Designing a nanobody against a Nocardia MarR regulator

The starting design is a 118-residue nanobody seated against helices, strands and a loop of its target, a MarR family transcriptional regulator from Nocardia. Every structure and binding outcome here is a computed prediction, not an experimental measurement.

Target sequence: MAFTESEAKVLGALSNLDPTEALAVRQLCRATRLPETSIHRALLRLSRTGLAMGTLQGPARWRCTNRGRLAITRPVYREYAGTRP

Starting nanobody: QVQLQESGGGLVQAGGSLRLSCAASGYTFDIVLTGWYRQAPGKEREFVAAISTSGGTDYADSVKGRFTISRDNAKNTVYLQMNSLKPEDTAVYYCAALSLGYDQKIYWGQGTQVTVSS

Modelled complex:
Amino acid sequence: MAFTESEAKVLGALSNLDPTEALAVRQLCRATRLPETSIHRALLRLSRTGLAMGTLQGPARWRCTNRGRLAITRPVYREYAGTRP
Amino acid sequence: QVQLQESGGGLVQAGGSLRLSCAASGYTFDIVLTGWYRQAPGKEREFVAAISTSGGTDYADSVKGRFTISRDNAKNTVYLQMNSLKPEDTAVYYCAALSLGYDQKIYWGQGTQVTVSS
């Protein structure tokens, strides 16, 4: 499955975190320079495909799954891997 | 709007098992995570377990190995299988669902009582 630019940016930011870390939407906005609406749409798609997972709280914090870390390592996404928030 | 209906609570002896259900209805398209919190009298509400629409799970340390969360996508229902129950598990159990909207809204059920007697 090919990622949109927003999905790749969001997944990239999450994939560079330590496994115990998670980011809120506002932190993702700052890290990716995307508006909140783009973050929400990206997280919906990434969550549905099992590449990101949120916490059951408000506001939720988001992390990359093992499947997500693997997905962002494909060469076509190289420019997004290694992005730090 | 999303409505969450819990069922399956009741009285059970220590060491026993109980299965809670949470059926979601209404506009469930944006729900990404569903799970359970519990609250005993005089204590803070605590997280129990959650499951994503893709099947990823999280558990509180206090229930790992004893409780199992699962989902039936066709029925829009999440289950909490509670085994090896202890008196300390006595609480009102609340279903909660995270919807990805503008403000990331959490919907709550009304709760179902679980009582574990010795």

Residues are numbered sequentially along each chain, with no antibody numbering scheme.

All three of the nanobody's binding loops, the CDRs, meet the target. Binder residues Leu33, Tyr37, Ala50, Ala96 and Ile106 gather around the target's loop residue Leu56, and Tyr37, from the framework, hydrogen bonds to its backbone. In CDR1, Phe29 and Val32 lie against target Arg48 and Ser47 on a helix, while Asp58 in CDR2 forms a salt bridge with target Arg63. CDR3 brings Leu98, Leu100 and Gln104 to target Trp62, and the backbone of its Gly101 hydrogen bonds to target His40. Every edit below is to the nanobody, and the starting design is the first running best.

1. The first candidate changes Val32 to Ala, Ser52 to Gly and Leu100 to Arg. It scores far below the starting design, and no reliable binding pose emerges. Leu100 had rested against target Leu43, Leu44 and Trp62, a hydrophobic patch that probably suits a charged arginine poorly. The other edits trim side chains near target Ser47 and Met53, however, and may share the blame.

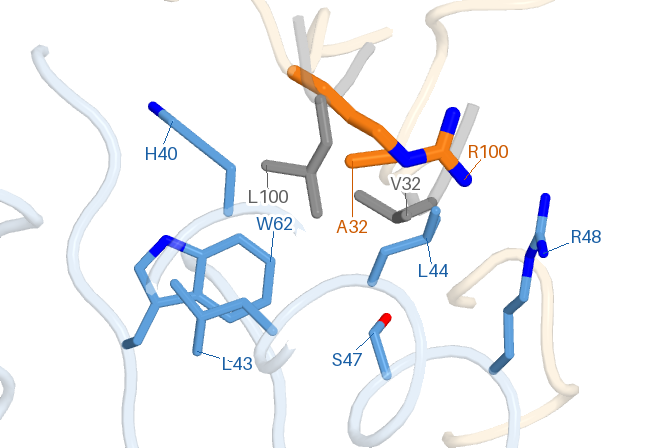
Leu100 to Arg and Val32 to Ala near target Leu43, Leu44, Ser47 and Trp62, with old side chains in gray, new ones in orange and target residues in blue. The close-ups each come from a single predicted structure, whose polar contacts are dashed; the text follows the consensus of the predictions, so the two can differ.

2. With Val32 to Lys, Asp103 to Ala and Ile106 to Ser, the candidate heavily underperforms in silico and cannot be placed with confidence. Serine is a small, polar substitute for an isoleucine that touched target Leu56 and Gln57, and lysine puts a long, charged chain where valine met target Ser47. Either could hurt, whereas Asp103 only grazed target His40.

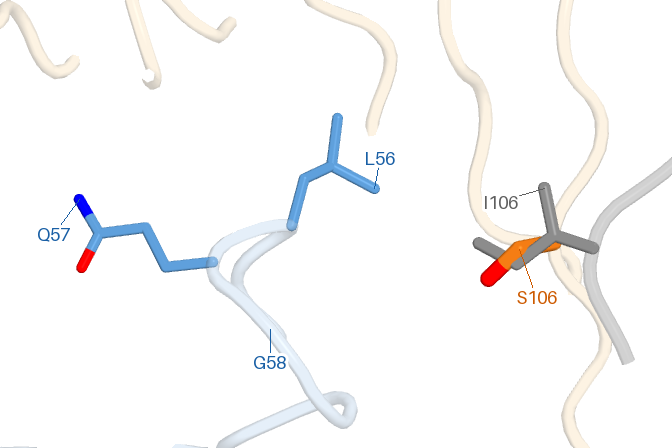
Ile106 to Ser beside target Leu56, Gln57 and Gly58.

3. Leu100 to Val, on its own, is predicted to bind far better. The shorter side chain keeps target Trp62 and trades target Leu43 and Leu44 for His40. Elsewhere, binder Val32 now reaches target Leu44, and binder Phe47 reaches target Leu56. A more compact hydrophobic residue seems to let the surrounding surfaces settle together. This candidate becomes the running best.

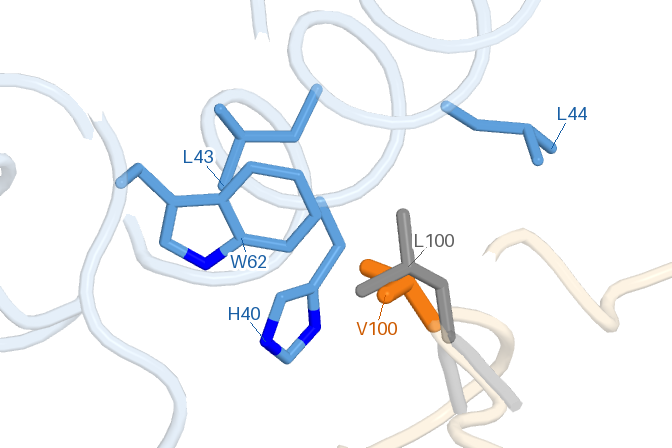
Leu100 to Val among target His40, Leu43, Leu44 and Trp62.

4. Combining Leu33 to Tyr, Gly35 to Leu and Tyr102 to Gly gives a candidate that scores far below the running best, with no dependable pose. Leu33 had lain against target Thr55 and Leu56, with Gly35 just brushing that same leucine, so enlarging both may crowd the target loop. Tyr102 had only marginal contact with target His40, and its part is unclear.

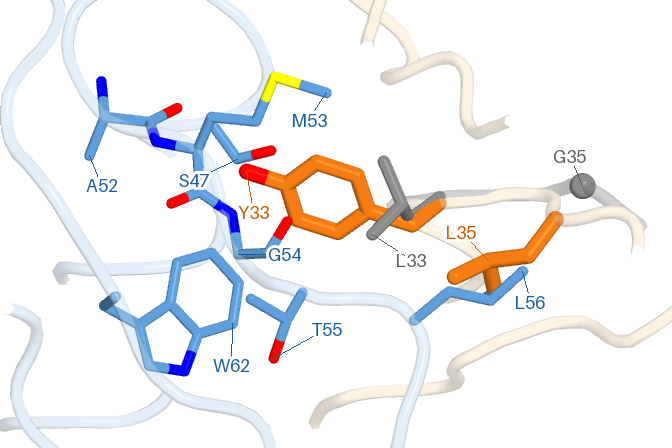
Leu33 to Tyr and Gly35 to Leu, overlaid on the earlier design's pose, near target Gly54, Thr55 and Leu56.

5. Next come Gly35 to Tyr, Ala97 to Phe and Leu98 to Val. The candidate is predicted to bind far worse, and its placement is uncertain. Aromatic rings replace two tiny residues at the edge of target Leu56, while the leucine that met target Ala60 and Trp62 is shortened. Crowding and lost reach are both plausible causes.

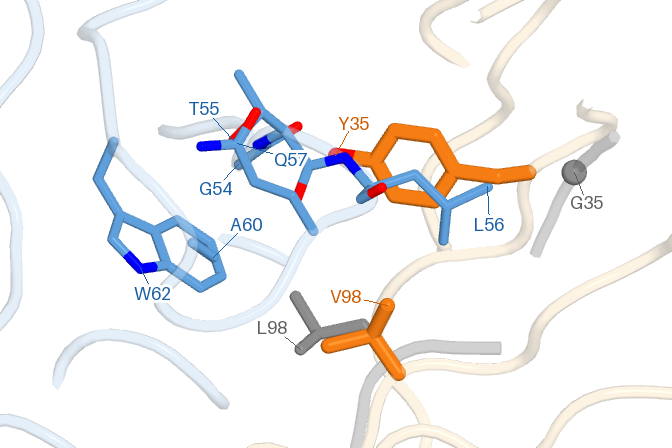
Leu98 to Val and Gly35 to Tyr, overlaid on the earlier design's pose, near target Leu56, Ala60 and Trp62.

6. Gln104 to Leu underperforms the running best in silico. The glutamine's hydrogen bond to target Trp62 gives way to nonpolar contact with target Val25, His40 and Trp62, and binder Phe47 loses touch with target Leu56. In this setting, the added packing apparently does not repay those losses.

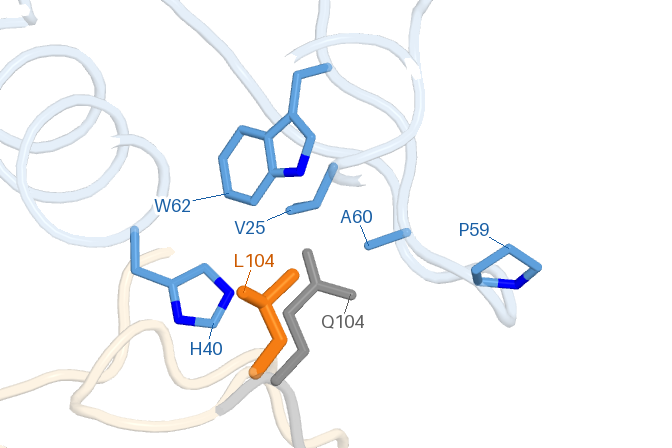
Gln104 to Leu beside target Val25, His40 and Trp62.

7. Changing Asp58 to Leu scores far below the running best and leaves no trustworthy pose. The aspartate formed a salt bridge in the starting design, but in the running best it only skims target Met53 and Arg63. A negative charge near that arginine may still help, though such light contacts do not explain so large a drop.

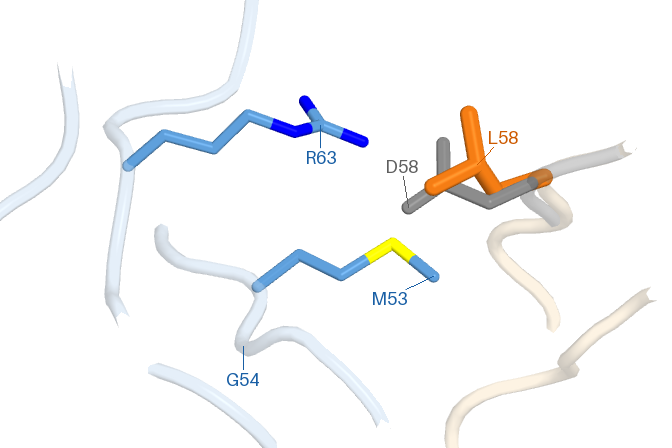
Asp58 to Leu, overlaid on the earlier design's pose, near target Met53, Gly54 and Arg63.

8. Gly35 to Ser is predicted to bind far worse, without a convincing bound position. Glycine has no side chain, and here it sits just within reach of target Leu56. Since even serine is costly, there may be no room for a side chain, which would also fit the earlier candidates carrying leucine and tyrosine here.

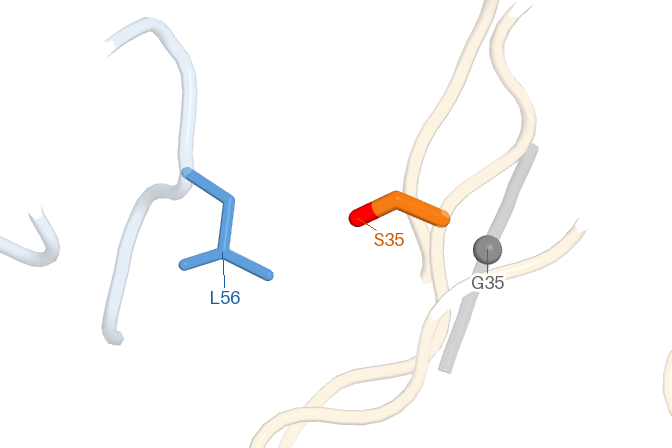
Gly35 to Ser next to target Leu56.

9. Tried alone, Ala97 to Phe scores below the running best. Both residues make only glancing contact with target Leu56, so the contacts offer no explanation. The loss is milder than in candidate 5, suggesting that one or both of the other edits added to the damage there.

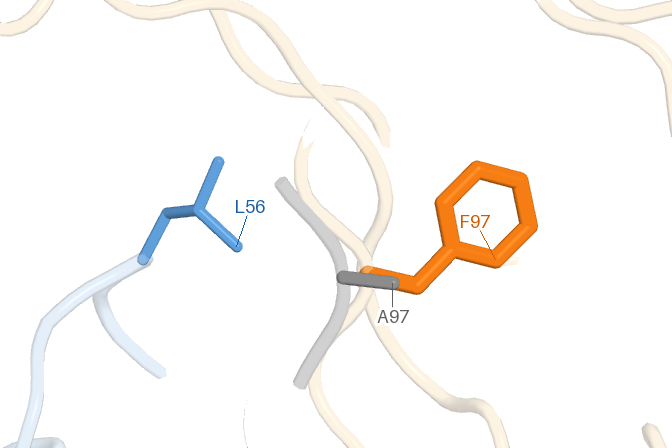
Ala97 to Phe next to target Leu56.

10. With Val100 to Gly, the candidate underperforms in silico by a wide margin and has no reliable pose. The edit removes the side chain that lay against target His40 and Trp62, and may loosen CDR3 as well. Together with candidate 3, this suggests a preferred size, smaller than leucine but with enough hydrophobic surface to meet the rings.

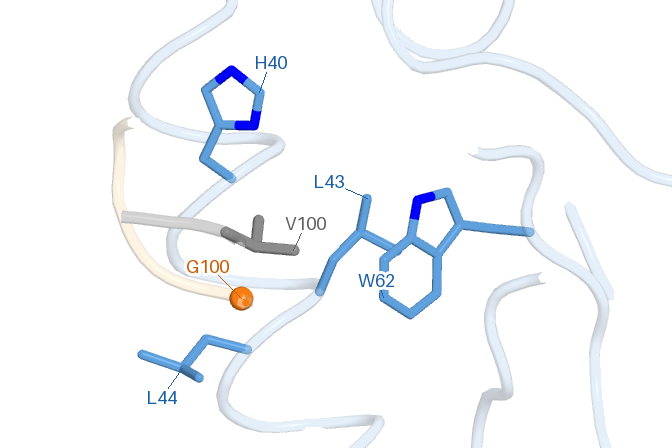
Val100 to Gly among target His40, Leu43, Leu44 and Trp62.

11. Val32 to Ser scores far below the running best, and the complex becomes uncertain. Valine had nestled against Leu44 and Ser47 on the target helix. Serine is smaller and polar, so it probably cannot cover the target leucine as valine's methyl groups do.

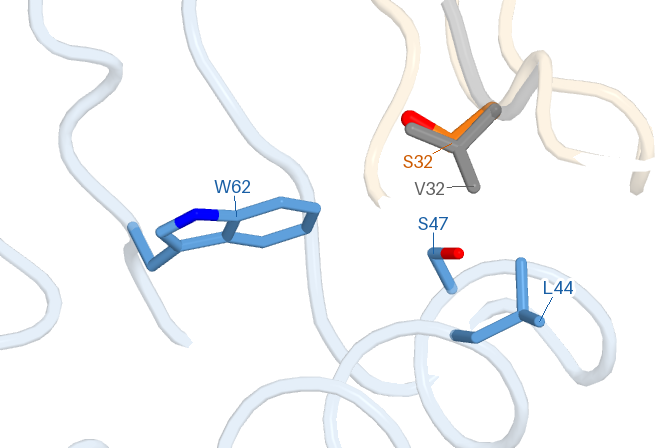
Val32 to Ser near target Leu44, Ser47 and Trp62.

12. A candidate carrying Ser54 to Asp is predicted to bind far worse. This CDR2 serine had hydrogen bonded to the backbone of target Ser47. Aspartate instead touches target Gly50 and forms a salt bridge with target Arg67, while binder Phe47 leaves target Leu56. The new charge pair appears to be worth less than the contacts it displaces, perhaps because stripping water from charged groups is costly.

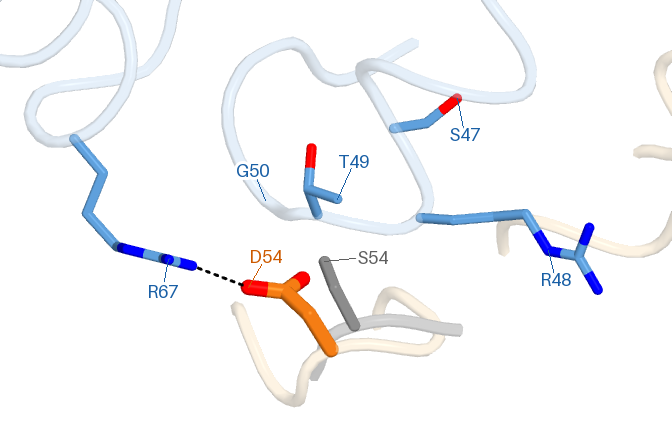
Ser54 to Asp near target Ser47, Gly50 and Arg67.

13. Together, Val32 to Ile, Thr53 to Ile and Leu98 to Met strongly underperform in silico, yielding no credible pose. Val32 had fitted against target Leu44 and Ser47, and Leu98 against target Ala60 and Trp62, while Thr53 only grazed target Arg48. All the replacements are hydrophobic, so shape may be the problem, though no one edit can be singled out.

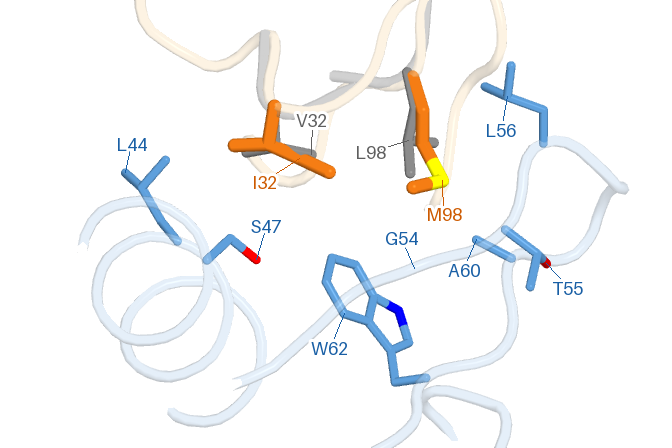
Leu98 to Met and Val32 to Ile near target Leu44, Ser47, Ala60 and Trp62.

14. Gly56 to Ile outperforms the running best in silico. The CDR2 glycine scarcely reached Met53 on a target strand, whereas isoleucine lies against both target Met53 and Thr65, plausibly covering unused nonpolar surface. Binder Gln104 also gains contact with target Pro59 and Ala60, including a hydrogen bond to the latter's backbone. Ile56 joins Val100 in the new running best.

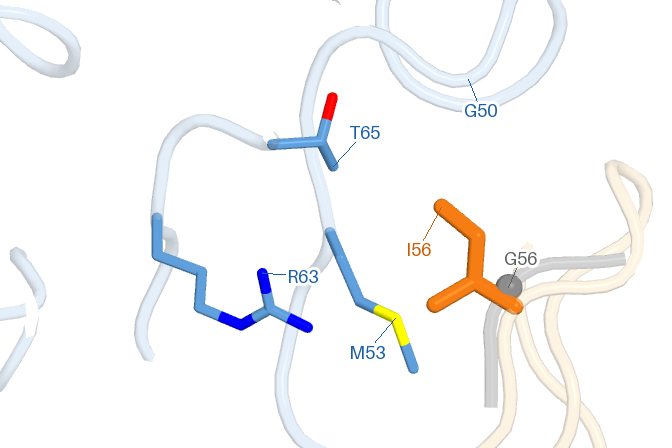
Gly56 to Ile near target Met53, Arg63 and Thr65.

15. This candidate changes Asp30 to Trp, Thr53 to Val and Gln104 to Leu, and it scores above the running best. Trp30 rests on target Leu44 and Val53 on target Ser47 and Arg48, where their predecessors made only faint contact. Leu104 exchanges target Pro59 and Ala60 for Val25 and Trp62. Binder Val32 also reaches target Trp62, although binder Tyr37, Phe47 and Ala50 stop packing against target Leu56. Fuller coverage of the helix may drive the gain, since Leu104 alone hurt an earlier design, but the edits are not separated here. All three carry forward.

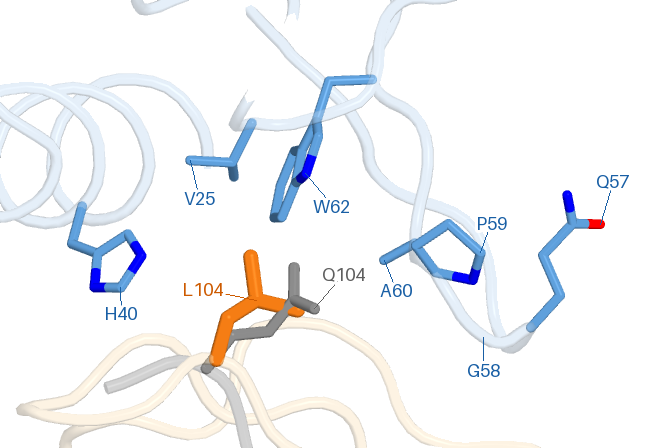
Gln104 to Leu near target Val25, Pro59, Ala60 and Trp62.

16. Reverting Ile56 to Gly gives a candidate predicted to bind far worse. The contacts with target Met53 and Thr65 vanish, and renewed packing between binder Tyr37 and target Leu56 does not compensate. This single edit supports the view that the isoleucine contributes in its own right.

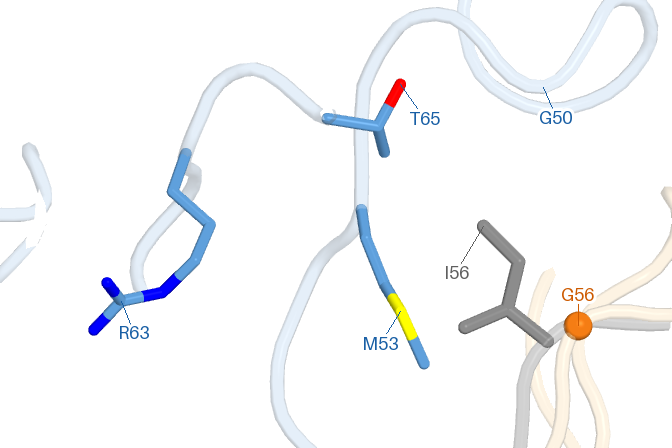
Ile56 to Gly near target Met53, Arg63 and Thr65.

17. With Leu33 to Ile, Asp103 to Arg and Ile106 to Arg, the candidate scores about level with the running best, which stays in place. Arg106 replaces packing against target Leu56 and Gln57 with hydrogen bonds to the backbone of target Leu56 and Gly58, and binder Tyr37 and Phe47 gain contacts on that loop. Meanwhile, Ile33 lets go of target Thr55, and binder Leu98 and Leu104 lose target Trp62. Position 103 still only brushes target His40. The gains and losses appear to cancel.

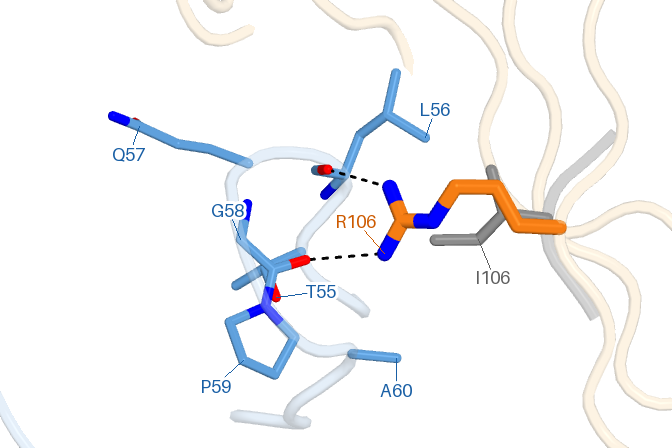
Ile106 to Arg beside target Leu56, Gln57 and Gly58.

18. Trp30 to Asp, Leu33 to Ile and Asp103 to Arg together greatly underperform in silico. Aspartate hardly reaches target Leu44, which the tryptophan had covered. Ile33 again misses target Thr55, and binder Ile106 loses target Leu56 and Gln57. Comparison with candidate 17 points toward the missing tryptophan, but Arg106 may have cushioned the two shared edits there.

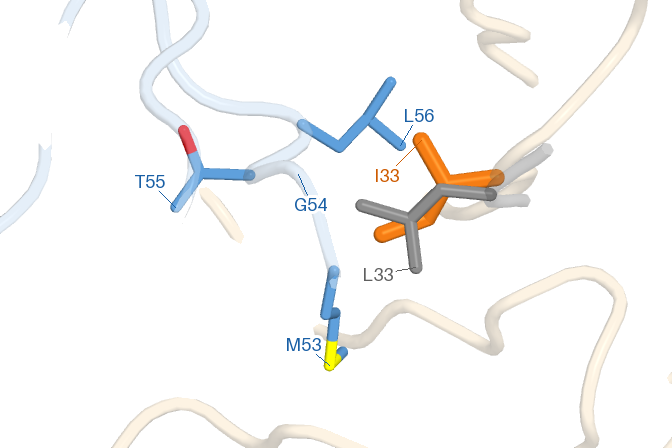
Leu33 to Ile near target Gly54, Thr55 and Leu56.

The best design overall is candidate 15, which is predicted to bind far better than the start and has a confidently modelled interface. It carries Asp30 to Trp, Thr53 to Val, Gly56 to Ile, Leu100 to Val and Gln104 to Leu.

Final nanobody: QVQLQESGGGLVQAGGSLRLSCAASGYTFWIVLTGWYRQAPGKEREFVAAISVSGITDYADSVKGRFTISRDNAKNTVYLQMNSLKPEDTAVYYCAALSVGYDLKIYWGQGTQVTVSS

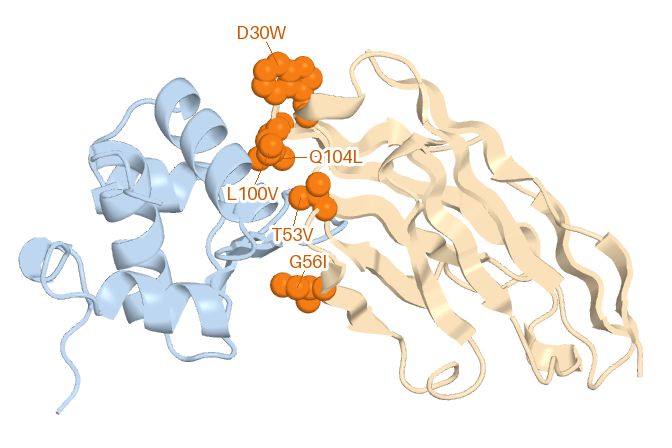
The whole final complex, with the target in pale blue, the binder in pale orange and side chains that differ from the start as orange spheres.

Against this target, the predictions favor a closely fitted hydrophobic surface, supported by hydrogen bonds involving the backbone. Binder Phe29, Trp30, Val32 and Val53 cover the target helix around Leu44, Ser47 and Arg48. Binder Leu98, Val100 and Leu104 gather around target Trp62, with the binder's Gly101 backbone bonded to target His40. Binder Leu33 and Ile106 hold target Leu56, whose backbone bonds to binder Tyr37.

The clearest preferences come from single edits to the binder: compact valines at 32 and 100, an isoleucine at 56 to reach target Met53 and Thr65, glycine at 35, serine at 54 and aspartate at 58. Trp30, Val53 and Leu104 are supported mainly as a group. The predictions argue against adding bulk at binder positions 35 or 97, stripping the hydrophobic side chains from 32, 56 or 100, and trading the hydrogen bond at 54 for a salt bridge.